# Substitutions in a minibinder against a possible dioxygenase

The starting design is a 71-residue minibinder whose three helices sit against a site made mostly of loops. Its target is a possible 2,3-dihydroxyphenylpropionate 1,2-dioxygenase from Alphaproteobacteria, perhaps one domain of it.

Target sequence: MAEITGIYTASHTPVMLNFPDSIPAALKDEIFAAYKAMGDDFMAGKPDALIVLSNDHLHNFFLDNFPAYCIGCAESYESPIEHWLHATRRTFAGDQAFGSYLLKNALEAEFDPSFSMEMVLDHGSLTPLELAGVDPDLPIVPVLINCVQPPMPTMRRSYNLGKFLGQAIANYDGVDRVAILATGGISHDIATPRMGMVNEEFDQTFLAHMESGDVDATIQYATDFVHTAGNGCEEIRMWMAAMGAANGATYERTYYKAVNDWYTGIGIGRFKVS

Starting design: MTPREKLLLDFLKRLQGNGISEERIIKDARYRAKQLGYDISDIDLEKIFDVSSFTEEQLEIILEAISPFFA

Co-folded model of the target and the binder:
Amino acid sequence: MAEITGIYTASHTPVMLNFPDSIPAALKDEIFAAYKAMGDDFMAGKPDALIVLSNDHLHNFFLDNFPAYCIGCAESYESPIEHWLHATRRTFAGDQAFGSYLLKNALEAEFDPSFSMEMVLDHGSLTPLELAGVDPDLPIVPVLINCVQPPMPTMRRSYNLGKFLGQAIANYDGVDRVAILATGGISHDIATPRMGMVNEEFDQTFLAHMESGDVDATIQYATDFVHTAGNGCEEIRMWMAAMGAANGATYERTYYKAVNDWYTGIGIGRFKVS
Amino acid sequence: MTPREKLLLDFLKRLQGNGISEERIIKDARYRAKQLGYDISDIDLEKIFDVSSFTEEQLEIILEAISPFFA
């Protein structure tokens, strides 16, 4: 039976990697220190495996056949898929047995994920992994949620996927200690007339709901208002899954800043699972 | 080139650099623009790389259609 050692949420905008100096140096240092602090907390839990909740940005999958959910079942994951991303090129270890276990049990729990044996990590997974300093030898299992093209899994369904993940981890004997990193969000709008607009009011209200521990109110707020917070805010589905896996553990934000020159409400937080 | 024309060209070159074919880019852009509710009957997406051939309104639609690649 595996223990969850930590559940983390973190924005994944590639602008942090490609244009770090487009904001004042003091602010950049503050934000990067917050990602490092998340990584330090993560490593203190000594996990044996990491589930990475993220989305595909139309690099592994396309609109000829786009999955609602996808579970990584590879022995390793190359990164990044984007040649333009200013990130360290490397291979992350995969936990194929754990990915295959999650896939089988997801199908039995009436989720219909696809799987990938050859997925390559995009900026969604890689950005917070790099900034947090996650050791590439730590085996990962990517779990992807469609945040790109309607119809998408609902906020409730994304939360329920997280509940399934928590239950499946508790029953798994292949590893002892599992961490979860949920990437993406908060508000951001890309390649629209509103690009550069960050909806700080949405971000602050959403974070307050997360911190309240009122699951139904949080899901309802996210459902009703995500459309006001830009096309990238759909990625809070990964945060809904993190909340589901947390199984009532208290959420705390560890950092938030509306960063207009990075087009994103930068949010980092954790669930107090142990 | 205008700022939107430069942005679109930069995005398209990034996608091609990742090995995503012009045909794939056009198909996904078309599906997304229609799903977003736009009338694209007057947008010749087969000329997507001829960025100066589009109006500002057409550029906004195309940019929104390919935005998920970069979010």

On binder helix 1, R14 rests against target W84, and N18 hydrogen-bonds to target H59 and H83. Helix 2 covers target F62, L63 and Q149, and its R24 forms a salt bridge with target D64. Helix 3 and the terminal residue meet target L58, H59, W84, N231 and the loop from H188 to P193.

All structures and outcomes here are computed, and none is confirmed by experiment. Each variant is built on, and compared with, the best design so far, called the working design.

## Variant 1: F69L

Problem: Is F69L a good idea or a bad idea for predicted binding?

Solution: A bad idea; predicted binding drops sharply. On binder helix 3, F69 lies against target L58 and H59, whereas leucine reaches only L58. Packing also disappears between binder N18 and target H59, and between binder E60 and target P193. A broad aromatic ring probably spans this surface better. F69 stays.

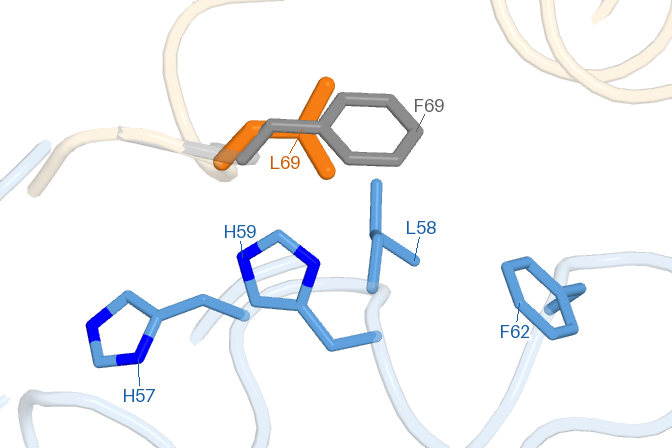
F69L beside target L58 and H59, with the old side chain gray, the new one orange and target residues blue. These views use one predicted model apiece and draw its polar contacts as dashes; the text counts only contacts that most of the models share.

## Variant 2: E64R/S67T

Problem: Is predicted binding lower or higher after E64R/S67T?

Solution: Much lower, so neither is kept. On binder helix 3, the charge reversal at position 64 shifts its contact from target T192 to A191. Threonine at 67 still touches target I190 and adds A191, but lacks serine's hydrogen bond to target N231. Target H59 gains a hydrogen bond to the backbone of binder F69 while losing binder N18, and binder E60 leaves target P193. The lost hydrogen bonds may matter, but neither substitution can be blamed alone.

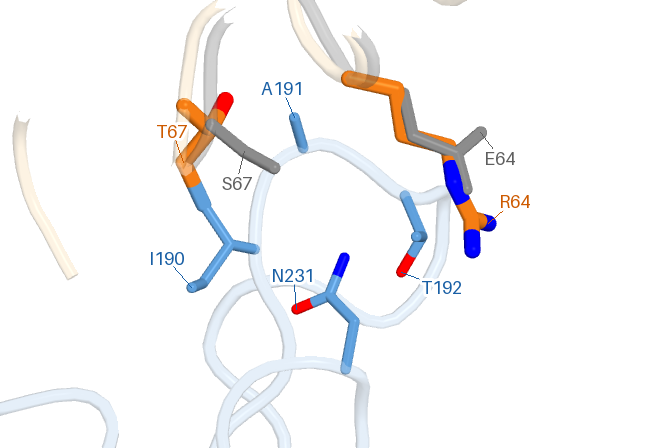
E64R/S67T with target I190, A191, T192 and N231.

## Variant 3: R24K

Problem: Choose one label for R24K: beneficial, detrimental or neutral.

Solution: Strongly detrimental to predicted binding. On binder helix 2, R24 lies along target F62 and pairs with target D64. Lysine keeps the positive charge but lacks arginine's flat guanidinium group. Its placement is too uncertain for contacts to explain the drop. R24 stays.

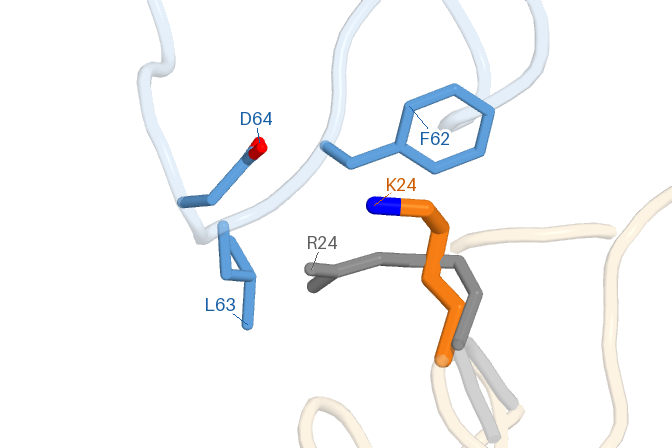
R24K with target F62, L63 and D64.

## Variant 4: Q35N/A71L

Problem: Q35N/A71L: good idea or bad idea?

Solution: A good idea; predicted affinity rises. At the binder's terminus, leucine keeps alanine's backbone hydrogen bond to target H188 and adds packing against target I190, N231 and G232. On helix 2, the shorter N35 only grazes target Q149, where glutamine had rested. The extra surface covered by leucine is the likelier cause, though the two are not tested separately. Both enter the working design.

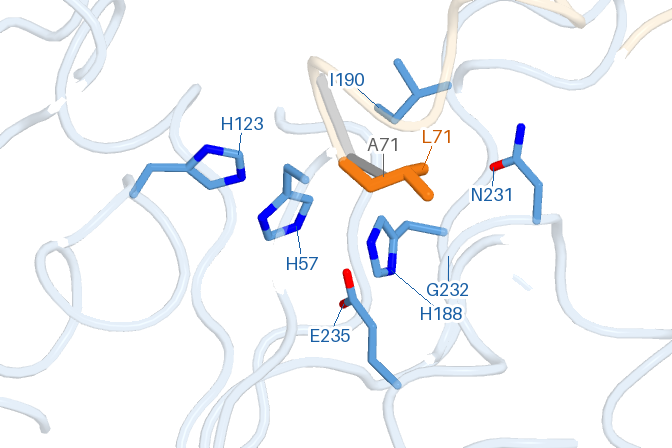
A71L among target residues including H188, I190, N231 and G232.

## Variant 5: R14K

Problem: Is predicted binding lower or higher after R14K?

Solution: Neither; it is essentially the same. On binder helix 1, lysine leans on target W84 just as arginine does, suggesting that either long, positive side chain suits the indole ring. A hydrogen bond appears between binder N35 and target Q149 without evident benefit. The working design keeps R14.

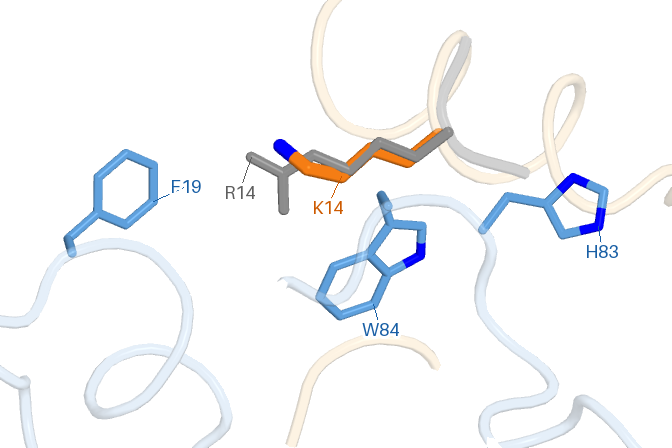
R14K with target F19, H83 and W84.

## Variant 6: F11Y/F69Y

Problem: Is F11Y/F69Y beneficial, detrimental or neutral?

Solution: Beneficial for predicted binding, and both are carried forward. Each substitution adds a hydroxyl to an aromatic ring. Binder Y69 preserves the packing against target L58 and H59, part of which leucine lost. On helix 1, F11 skims target A191, and Y11 also comes near target I190 and M195. These small differences do not explain the gain or show which tyrosine supplies it.

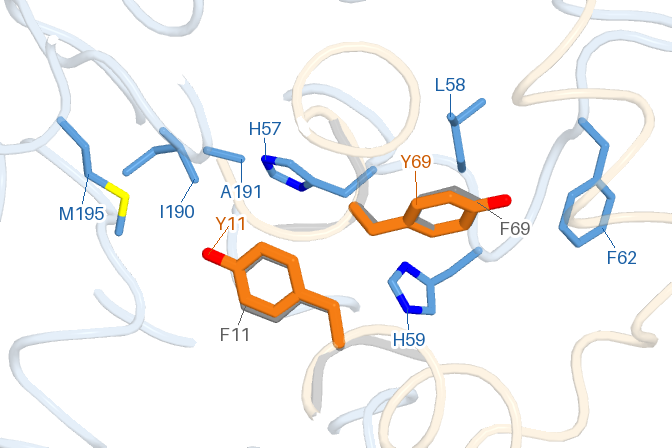
F11Y/F69Y with target L58, H59, I190, A191 and M195.

## Variant 7: L63I/F70I

Problem: Is L63I/F70I a good idea or a bad idea?

Solution: A bad idea; modelled binding falls steeply. On binder helix 3, position 63 touches target A191 with either side chain. Position 70, however, leaves target W84 for I190, and the backbone hydrogen bond of binder L71 moves from target H188 to H123. Losing the aromatic pairing is a plausible cause, although two β-branched residues may also strain the helix. Neither is kept.

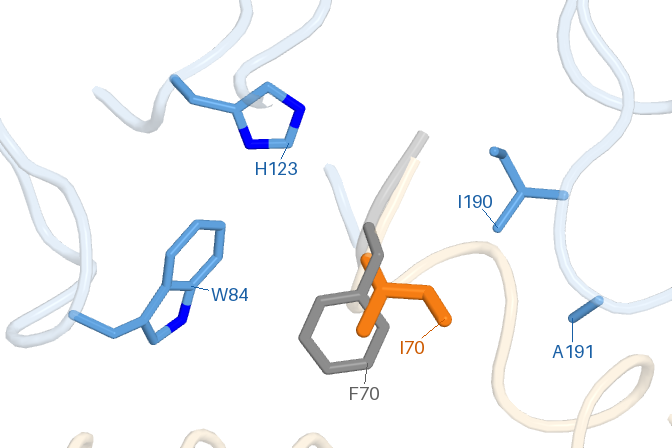
F70I with target W84, H123, I190 and A191.

## Variant 8: R24K

Problem: In the current working design, is predicted binding lower or higher after R24K?

Solution: Lower, so R24 remains. This time binder K24 settles against target F62, but loses arginine's packing and salt bridge with target D64. Binder N18 and Y69 also stop packing against target H59, while binder Y31 gains target Q149. Arginine's longer, broader side chain seems better able to engage a ring and a carboxylate together.

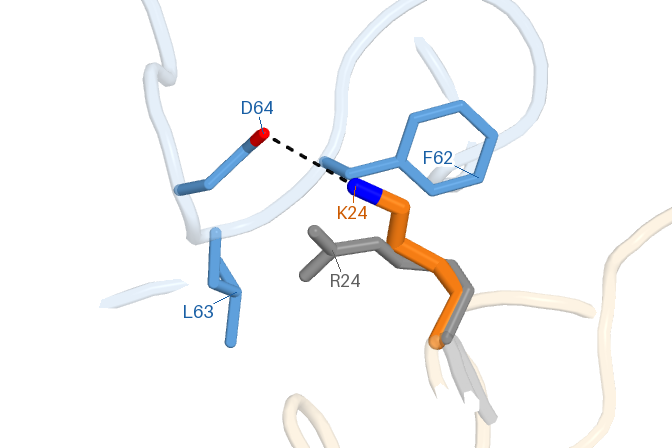
R24K beside target F62, L63 and D64.

## Variant 9: G17S

Problem: Choose one label for G17S: beneficial, detrimental or neutral.

Solution: Neutral for predicted binding. On binder helix 1, the G17 backbone hydrogen-bonds to target H83, whereas serine only brushes target H83 and W84. Binder N18 also loses its packing against target H59. Neither lost contact appears essential, but serine brings no gain and G17 stays.

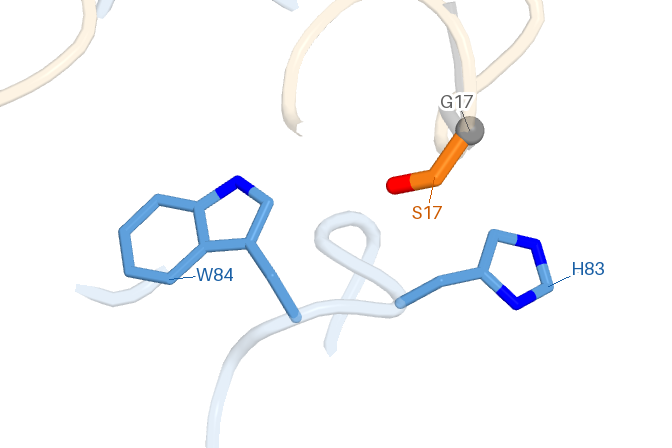
G17S with target H83 and W84.

## Variant 10: L15F/N35A

Problem: L15F/N35A: good idea or bad idea?

Solution: Neither, really; predicted binding holds steady. On binder helix 1, L15 hardly reaches target H59, and phenylalanine finds no consistent partner. Binder N35, modelled here as packing against and hydrogen-bonding to target Q149, gives way to an alanine that only grazes it. Binder Y11 gains packing against target A191, and binder N18 loses packing against target H59. The amide at 35 seems dispensable, unless the effects cancel. Neither substitution is kept.

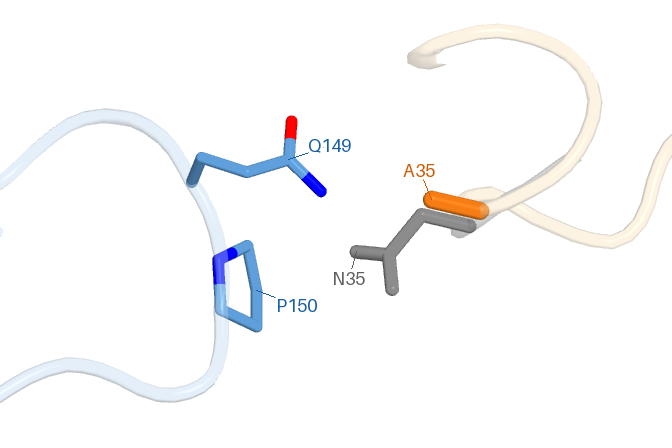
N35A with target Q149 and P150.

## Variant 11: Y11M/R24K

Problem: Is predicted binding lower or higher after Y11M/R24K?

Solution: Lower, and the working design is unchanged. Binder M11 packs against target A191, which tyrosine only skimmed. Binder K24 retains target F62 and the salt bridge to target D64, but no longer packs against that aspartate. Together with the earlier lysine variants, this suggests that arginine's shape matters as well as its charge, though Y11M may share the blame.

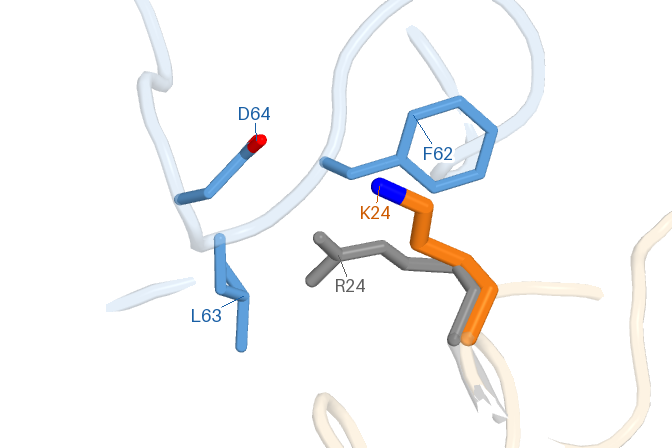
R24K near target F62, L63 and D64.

## Variant 12: L15A/D28N

Problem: Which label fits L15A/D28N: beneficial, detrimental or neutral?

Solution: Detrimental, with a large predicted loss. On binder helix 2, N28 keeps aspartate's packing against target L63 and its hydrogen bond to that residue's backbone. Binder A15 lacks leucine's faint contact with target H59. Packing is lost between binder R24 and target D64, and between binder R32 and target L63, while binder Y11 and Y31 gain target A191 and D64, respectively.

The substituted residues' own contacts explain little. The charge of binder D28 may position the neighbouring arginines, or L15 may support the binder's fold. Both original residues stay.

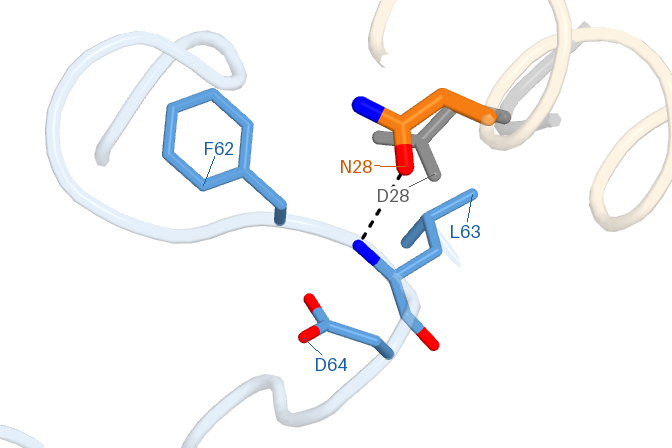
D28N with target F62, L63 and D64.

## Variant 13: N18D

Problem: Is N18D a good idea or a bad idea?

Solution: A good idea; computed affinity rises. In the working design, N18 on helix 1 packs against target H59 and E82, and hydrogen-bonds to target H59 and the H83 backbone. Aspartate keeps all of these and adds hydrogen bonds to the target's H83 and W84 side chains, although binder G17 loses its bond to H83. A carboxylate accepts hydrogen bonds through both oxygens, which probably suits this cluster of ring NH donors. D18 joins the working design.

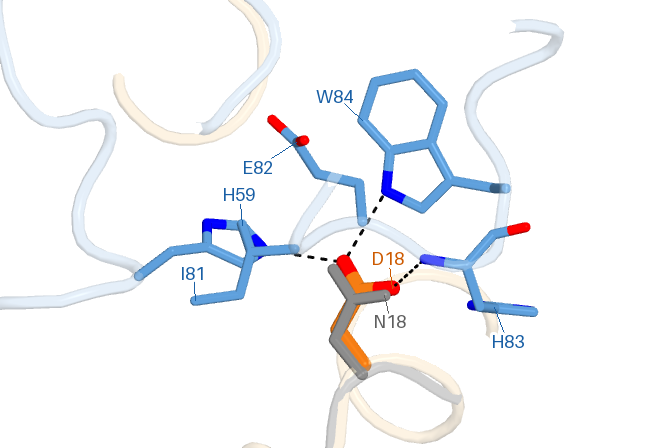
N18D with target H59, I81, E82, H83 and W84.

## Variant 14: S67F/F70Y

Problem: Is predicted binding lower or higher after S67F/F70Y?

Solution: Far lower, so neither is kept. On binder helix 3, F67 replaces serine's hydrogen bond to target N231 with packing against target I190 and N231. Binder Y70 meets target W84 as phenylalanine does, and binder R32 gains a hydrogen bond to target Q149. A bulky ring may fit poorly in the place of a small polar residue, but this pair alone cannot establish that.

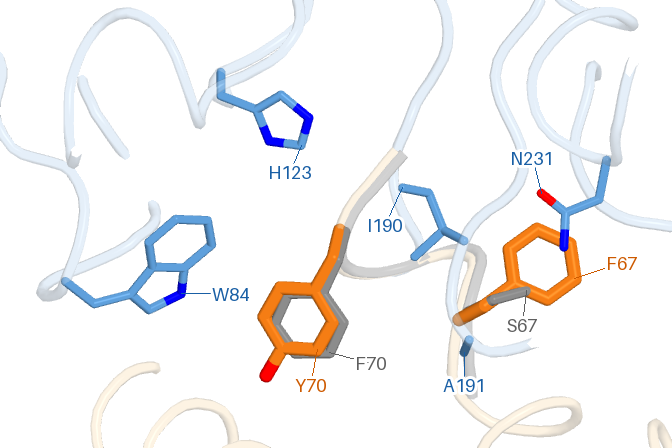
S67F/F70Y with target W84, H123, I190, A191 and N231.

## Variant 15: F70Y

Problem: Choose one label for F70Y alone: beneficial, detrimental or neutral.

Solution: Neutral for predicted binding, so F70 stays. Either ring at this helix 3 position rests against target W84, and the backbone of binder L71 gains a hydrogen bond to target H12. Because tyrosine is tolerated alone, the previous loss points to S67F, by itself or in combination.

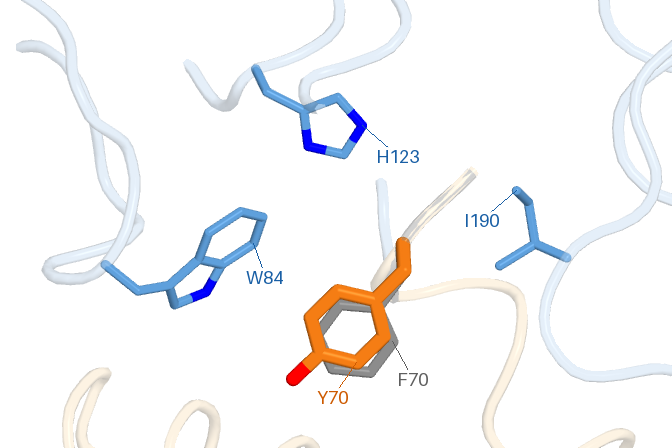
F70Y with target W84, H123 and I190.

## The design with F11Y/N18D/Q35N/F69Y/A71L

The best design overall carries these five substitutions. It is predicted to bind far better than the start, and its interface is modelled with confidence.

Final design: MTPREKLLLDYLKRLQGDGISEERIIKDARYRAKNLGYDISDIDLEKIFDVSSFTEEQLEIILEAISPYFL

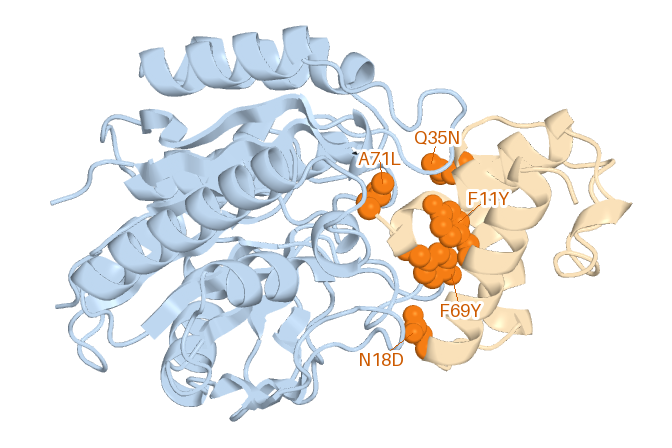
The final complex, with the target pale blue, the binder pale orange and side chains that differ from the start as orange spheres.

## What this target wants from a binder

On binder helices 1 and 2, the predictions favor aspartate at 18, facing target H59, H83 and W84, and arginine at 24, across target F62 and D64. Binder D28, Y31 and R32 cover target L63. There is more freedom at binder positions 14 and 17, which accept lysine and serine respectively, and probably at 35.

Toward the binder's terminus, they favor a small serine at 67 that bonds to target N231, an aromatic ring at 69 against target L58 and H59, and phenylalanine or tyrosine at 70 against target W84. Binder L71, Y11 and Y69 are also favored, though each arrives in a paired substitution.

The predictions argue against lysine at binder position 24, leucine at 69 and phenylalanine at 67, and against the pairs E64R/S67T, L63I/F70I and L15A/D28N. Matching charge or hydrophobicity alone appears insufficient here: the favored side chains also preserve flat packing surfaces and well-placed hydrogen bonds.